Minibinder mutations against a DUF3224 domain-containing protein

A tyrosine among leucines, methionines and small residues marked the binding site on this DUF3224 domain-containing protein, a surface made largely of strands and their adjoining loops. All structures here were modelled, so every effect on binding should be read as a prediction, not a measurement.

Target sequence: MSENPRLPAACLLLALAVAGGVSPGARAAEPPSSPPPAREAPMTQHAQGLFDVKLSPLDLHDKAGGDARRGRMALDKTFHGDLDATGSGEMLTAAGDAQGSAGYVAIERVTGTLHGRSGSFALQHSGTLTRGTPELSITVVPDSGTGALAGISGRMTITISDGKHHYDFRYTLPQP

Starting minibinder, 67 residues: MKKKFDEILKGFKEIKKFVEKIKKKKKDPTIILPELGGIIFIFIYTKDLRLLIVYSEGNFAYILKKE

Here is the predicted structure of the unmutated complex.
Amino acid sequence: MSENPRLPAACLLLALAVAGGVSPGARAAEPPSSPPPAREAPMTQHAQGLFDVKLSPLDLHDKAGGDARRGRMALDKTFHGDLDATGSGEMLTAAGDAQGSAGYVAIERVTGTLHGRSGSFALQHSGTLTRGTPELSITVVPDSGTGALAGISGRMTITISDGKHHYDFRYTLPQP
Amino acid sequence: MKKKFDEILKGFKEIKKFVEKIKKKKKDPTIILPELGGIIFIFIYTKDLRLLIVYSEGNFAYILKKE
Repeated sequence: MSENPRLPAACLLLALAVAGGVSPGARAAEPPSSPPPAREAPMTQHAQGLFDVKLSPLDLHDKAGGDARRGRMALDKTFHGDLDATGSGEMLTAAGDAQGSAGYVAIERVTGTLHGRSGSFALQHSGTLTRGTPELSITVVPDSGTGALAGISGRMTITISDGKHHYDFRYTLPQP
Repeated sequence: MKKKFDEILKGFKEIKKFVEKIKKKKKDPTIILPELGGIIFIFIYTKDLRLLIVYSEGNFAYILKKE
């Protein structure tokens, strides 16, 4: 019967180093020459376009009442342009006591093509409004890329121009 | 008025209509419309009301807070 024990994240185990005995004769165990150079610095690429987003309310786990200061929403996006994809995920919000203050977090998976490469990846959001002043971070969840997007890393910014939502996705992929 | 609000409201005619209804029905509302993540966070405050509506693209979800 196979067992599949549940491991907590990030258990650090003691690494044991065993010193070998001296070989007969003069052996210079040269460490391997420097590993091949790490892949050359990946070029940052820019993907740009527009997106649409649809929010649908969901119930909170604790079923906060009508005076709730928190919210939960389904998040559905369509990306157009260099990223031709759909996003699917969820968003949690909280209102602060000061006027114009709130925060949100979100996770979404984006599936489609990026500059013609097919695959998927996840984005994570952390956003705050401090009395109306926004701050936003949207980054690729580590190692979430699939298909031709395996190894993707990056950051997305969002701006409004003429009432339209523009994204600028700055990303890297491992060199082939 | 601030140009930033006017630019945001051009893209969201439904929000503009909603905001104008609030202005007609409530005395001296404070309305704050920051955008974050492609989403409009509509904060509305009157003497008796504290409301946050989270809105995008003709659909909306909201957090309701009443003091």

Binder L36 lay against that tyrosine, target Y104, while binder F41 and F43 met target L129. Each mutant was made from the baseline, meaning the best design up to that point.

Mutant 1. R50Y and S56V in the binder left predicted binding about where it was. On the third strand, R50 had hydrogen-bonded to the backbone of target D97, whereas Y50 only grazed target A95. V56 kept the serine's packing against target V53 and L55 but had no hydroxyl to bond with the V53 backbone. Neither mutation was kept.

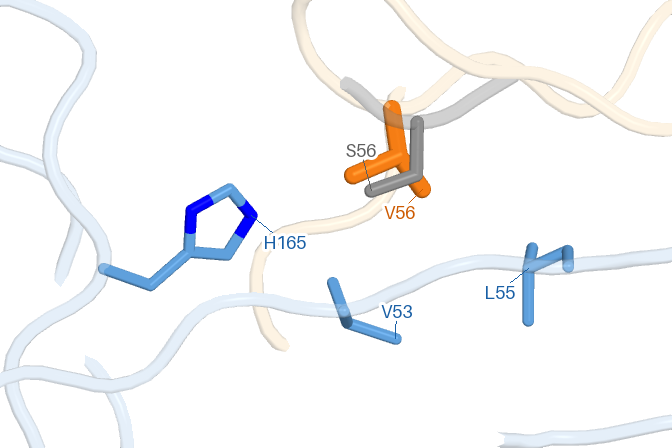
Binder S56V beside target V53, L55 and H165, with the old side chain gray, the new one orange and target residues blue. Each close-up shows one of several predicted models, with close polar atoms joined by dashes; the text counts only contacts that most of the models share.

Mutant 2. Y45K with S56A seemed to help binding in the model. K45, on the second strand, lost the tyrosine's hydrogen bond to the target G100 backbone and most of its contact with Q99, but the backbones of binder T30 and F43 gained bonds to Q99. A56 gave up the serine's hydrogen bond and stayed against target V53 and L55, plausible partners for a methyl group. Both mutations entered the baseline, their separate effects unknown.

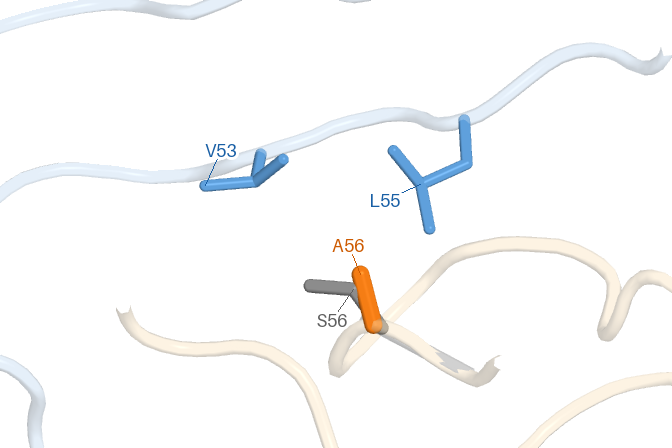
Binder S56A with target V53 and L55.

Mutant 3. According to the model, F43K with L64Y greatly decreased binding. F43 had rested on target G100, S101, A102 and L129, while L64, on the fourth strand, had only brushed target A68. The mutant could not be placed reliably, so its contacts were unknown. A lysine charge on that uncharged patch may have been costly, but the pair was not separated. The baseline stood.

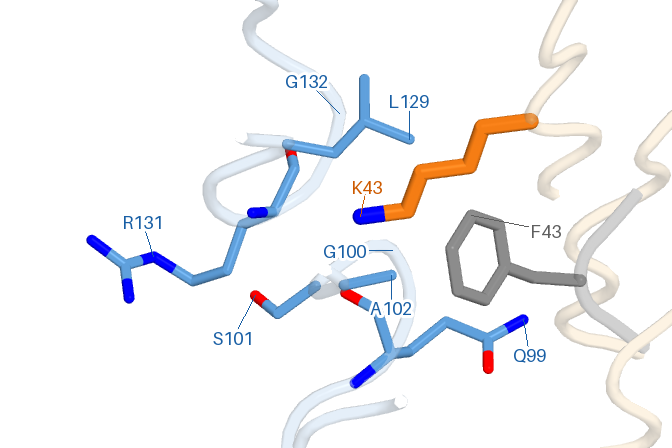
Binder F43K laid onto the baseline pose, near target G100, S101, A102 and L129.

Mutant 4. For E35D with A56L, the predicted binding outlook was strongly negative. E35, on the first strand, had lain against target I160 and hydrogen-bonded to H165, and A56 had met target V53 and L55. No dependable pose emerged. Aspartate may have been too short to reach, or leucine too bulky to fit, and both were dropped.

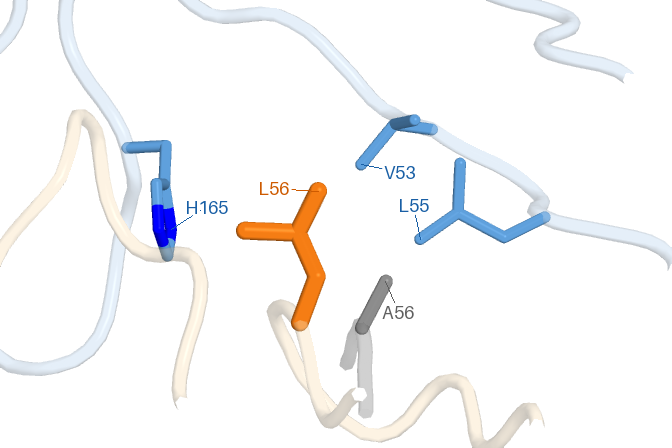
Binder A56L with target V53, L55 and H165.

Mutant 5. Relative to the baseline, F41W with L64Y made the modelled interaction stronger. On the second strand, F41 had touched target M91 and L129, and the larger tryptophan ring also reached T93, A102 and Y104, probably covering this mostly nonpolar surface more fully. Y64 settled against target R69, where leucine had scarcely met the target. Binder V54 and E57 also gained contact with target L55 and D52, respectively. Both mutations were carried forward and shared the credit.

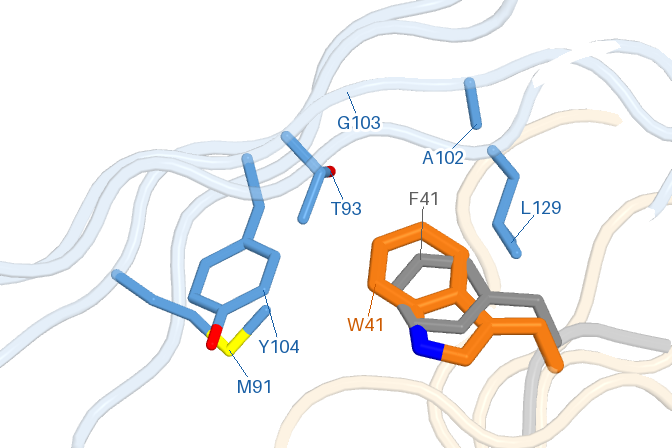
Binder F41W among target M91, T93, A102, Y104 and L129.

Mutant 6. With L36Y and F43V, the binder was expected to bind far less avidly. L36 had nestled among target Y104, G127, T128, L129, P134 and L136, and F43 had covered target G100 to A102 and L129. The model found no convincing arrangement for the mutant. A longer, more polar tyrosine may not have fitted the leucine's niche, though F43V could also have contributed. Neither was kept.

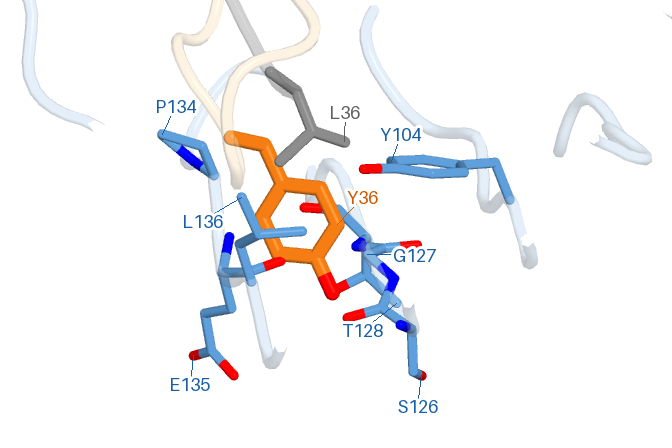
Binder L36Y laid onto the baseline pose, near target Y104, G127, P134 and L136.

Mutant 7. I39A and F43A in the binder sharply weakened predicted binding. I39 had packed against target L55 and M91, and F43 against the patch around target A102. The new contacts could not be established. Trimming both side chains removed much nonpolar surface from the second strand, a possible cause of the loss, and the baseline was unchanged.

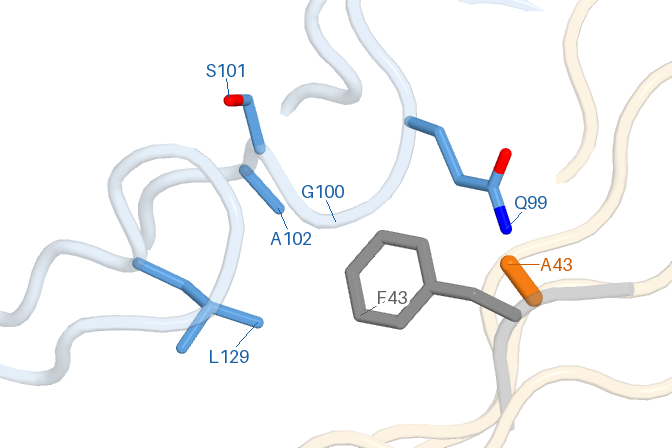
Binder F43A with target Q99 to A102 and L129.

Mutant 8. L52F with V54N appeared to hurt modelled binding badly. On the third strand, L52 had met target A95, and V54 had met target L55 and M73. The mutant had no trustworthy pose. A polar amide would be a poor partner for leucine and methionine, and a rigid ring might have crowded A95, but either explanation was an inference. The pair was discarded.

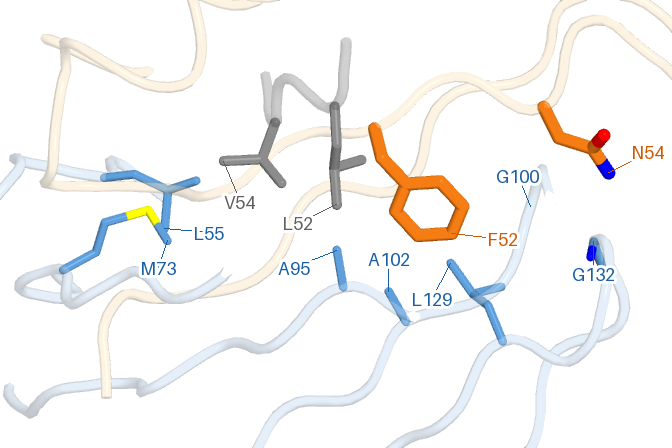
Binder L52F and V54N laid onto the baseline pose, near target L55, M73 and A95.

Mutant 9. According to the model, W41F with F43Y decreased binding by a wide margin. W41 had spanned target M91, T93, A102, Y104 and L129, with F43 alongside, and the mutant's placement was uncertain. Phenylalanine at 41 had been compatible with earlier baselines, so suspicion fell on the added hydroxyl at 43 or on the combination. W41 and F43 stayed.

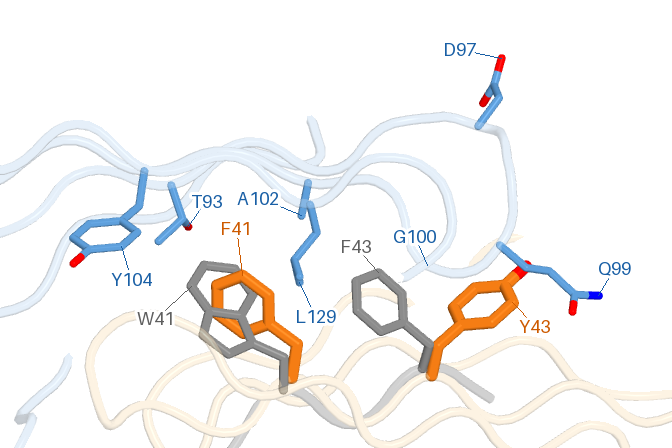
Binder W41F and F43Y with target T93, G100, A102, Y104 and L129.

Mutant 10. For R50S alone, the computed binding outlook was positive. The arginine's hydrogen bond to the target D97 backbone disappeared, and serine made no lasting contact in its place. Elsewhere, binder F12 gained packing with target I160, and binder A61 with target P57. The local contacts did not explain the gain, although the binder may have seated a little differently. R50S joined the baseline.

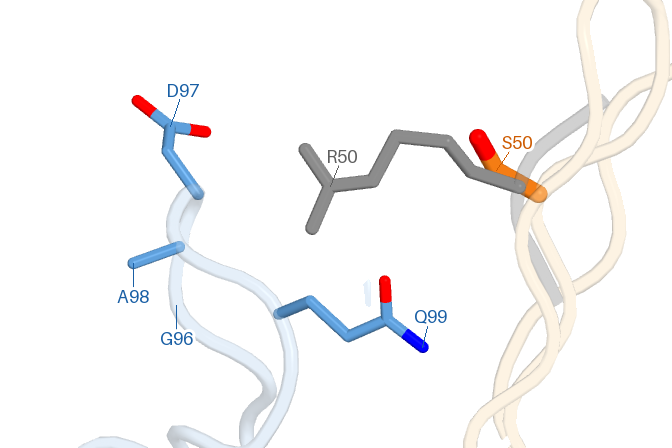
Binder R50S beside target G96, D97, A98 and Q99.

Mutant 11. Relative to the baseline, F43S made the predicted interaction neither clearly stronger nor weaker. The ring's packing on target G100, S101, A102 and L129 gave way to hydrogen bonds from the S43 backbone to target Q99 and from serine to the G100 backbone. Binder K45 and N59 also picked up target Q99 and K54, respectively. These contacts may have compensated for the ring, which was dispensable in this background. The baseline retained F43.

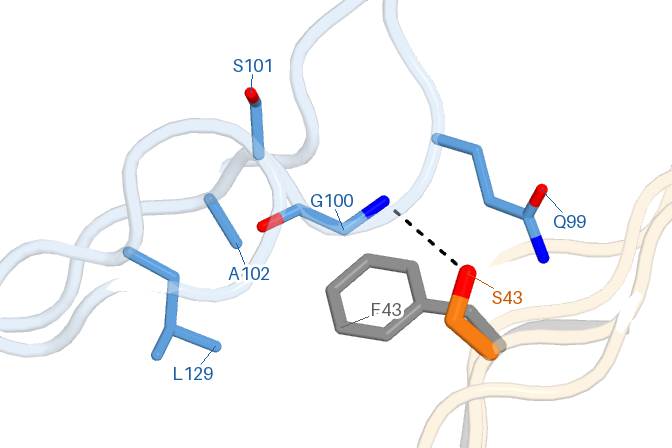
Binder F43S with target Q99, G100, S101, A102 and L129.

Mutant 12. With I44Y, the binder was predicted to bind less avidly. Both isoleucine and tyrosine at this second-strand position merely skimmed target Q99, so direct contacts offered no explanation. Binder F12 lost target I160 while binder N59 gained target K54, suggesting an indirect effect of the larger side chain. I44 was retained.

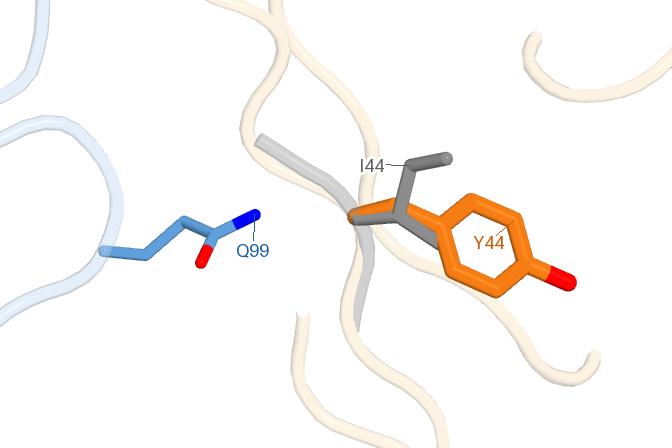
Binder I44Y near target Q99.

Mutant 13. G11R and F43E in the binder greatly weakened computed binding. R11, in the first helix, hardly reached target G163, just like the glycine. E43 exchanged the ring's packing for contact with target Q99 and a hydrogen bond to the G100 backbone. The pose shifted, and binder P34 lost target G132. Since serine had been tolerated at 43, the glutamate's charge or the bulk at 11 seemed likelier causes than removal of the ring. Both mutations were dropped.

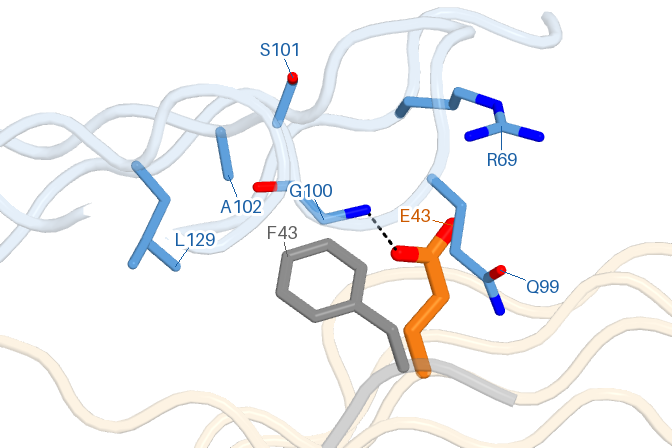
Binder F43E with target R69, Q99, G100, A102 and L129.

Mutant 14. P34R with K45Y seemed to help predicted binding. On the first strand, R34 preserved the proline's packing against target L129 and G132 and added a hydrogen bond to the G132 backbone. The restored Y45 again lay on target Q99 and bonded to the G100 backbone. Each side chain combined a packing surface with a hydrogen-bonding tip, which may have suited these loops. Binder T30 lost its bond to Q99, and binder A61 left target P57. The pair entered the baseline, with neither mutation tested alone.

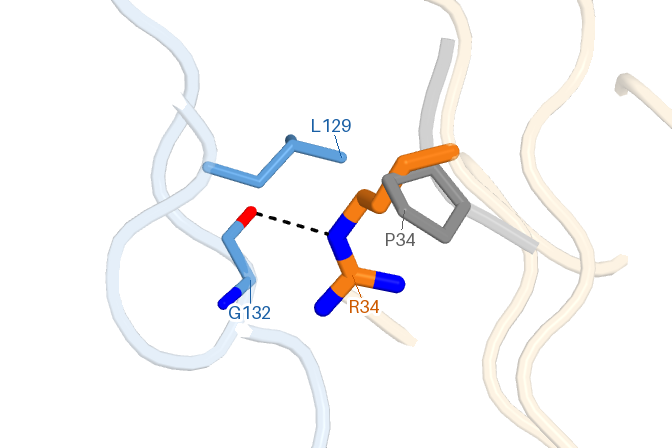
Binder P34R with target L129 and G132.

Mutant 15. According to the model, E7K decreased binding. E7, in the first helix, had lightly touched target I160 and S161, whereas K7 made no persistent contact. Binder F12 lost target I160 and G163, and the binder G38 backbone lost its hydrogen bond to target H165. New packing by binder E35, N59 and A61 apparently did not make up for this. The charge reversal may have unsettled this edge of the interface, and it was not kept.

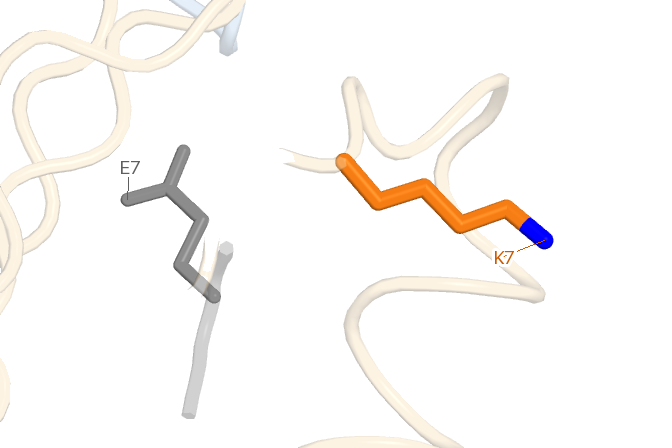
Binder E7K, with the old binder laid onto the new pose and no target residue close enough to draw.

Mutant 16. For S50K, the modelled binding outlook was roughly neutral. Serine had held no stable contact, and lysine only brushed target D97. Because a long, positive side chain was tolerated here, the earlier gain from R50S was unlikely to be a simple matter of size or charge. S50 stayed.

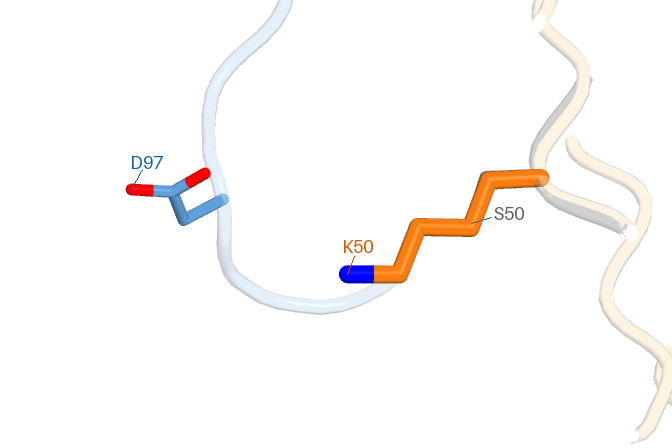
Binder S50K near target D97.

Mutant 17. Relative to the baseline, E7K with G11F made the predicted interaction much weaker. The helix lost its light contacts, from E7 to target I160 and S161 and from G11 to target D162 and G163. As with E7K alone, binder F12 and G38 lost their target partners, although binder E35 now gained a hydrogen bond to H165. The larger drop suggested an added cost from bulk at 11, which the contacts did not explain. Neither mutation was kept.

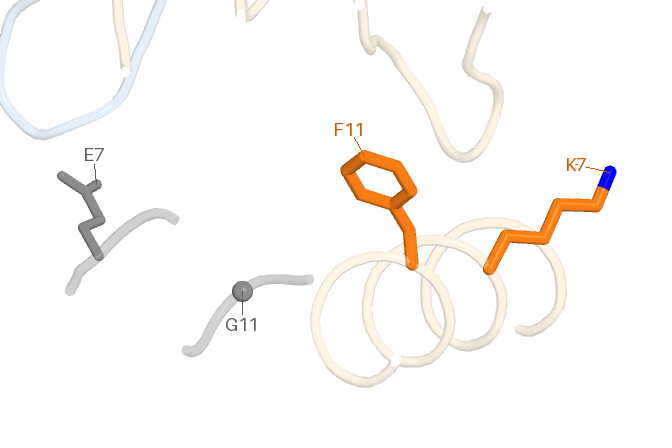
Binder G11F and E7K, with the old binder laid onto the new pose and no target residue near enough to show.

The best design overall was mutant 14, which differed from the start by P34R, F41W, R50S, S56A and L64Y. It was predicted to bind far better than the starting design, and its interface was modelled with confidence.

Final sequence: MKKKFDEILKGFKEIKKFVEKIKKKKKDPTIILRELGGIIWIFIYTKDLSLLIVYAEGNFAYIYKKE

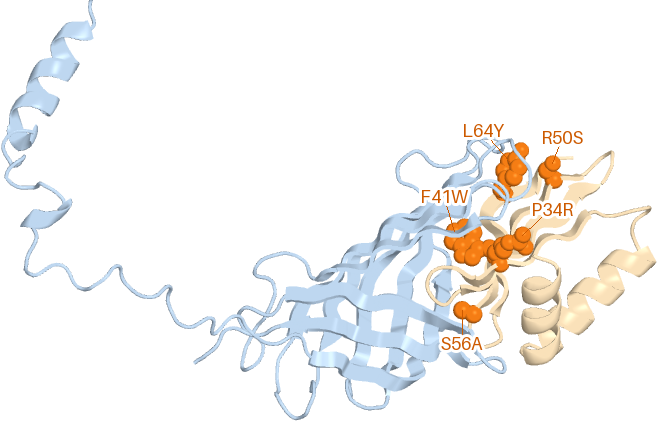
The whole final complex, with the target pale blue, the binder pale orange and side chains that differ from the start as orange spheres.

The predictions favored a nonpolar strand face against this target. Binder L36 and W41 met target Y104 and L129, while I39, L52 and V54 covered target L55, M73, M91 and A95. Alanine at 56 sat against target V53 and L55, and tyrosine at 64 against R69. At the target loops, the favored residues were R34 and Y45, which both packed and hydrogen-bonded to glycine backbones. Most of this evidence came from paired mutations. Among single changes, position 43 accepted either a packing phenylalanine or a hydrogen-bonding serine, and at 50 serine did better than arginine and about as well as lysine.

The predictions also favored keeping binder E7 and I44, despite their slight contact with the target. They disfavored pairs that put bulk at 11, tyrosine at 36, leucine at 56 with aspartate at 35, or asparagine at 54 with phenylalanine at 52. Every pair that changed F43, including both that placed a charge there, was predicted to bind far worse.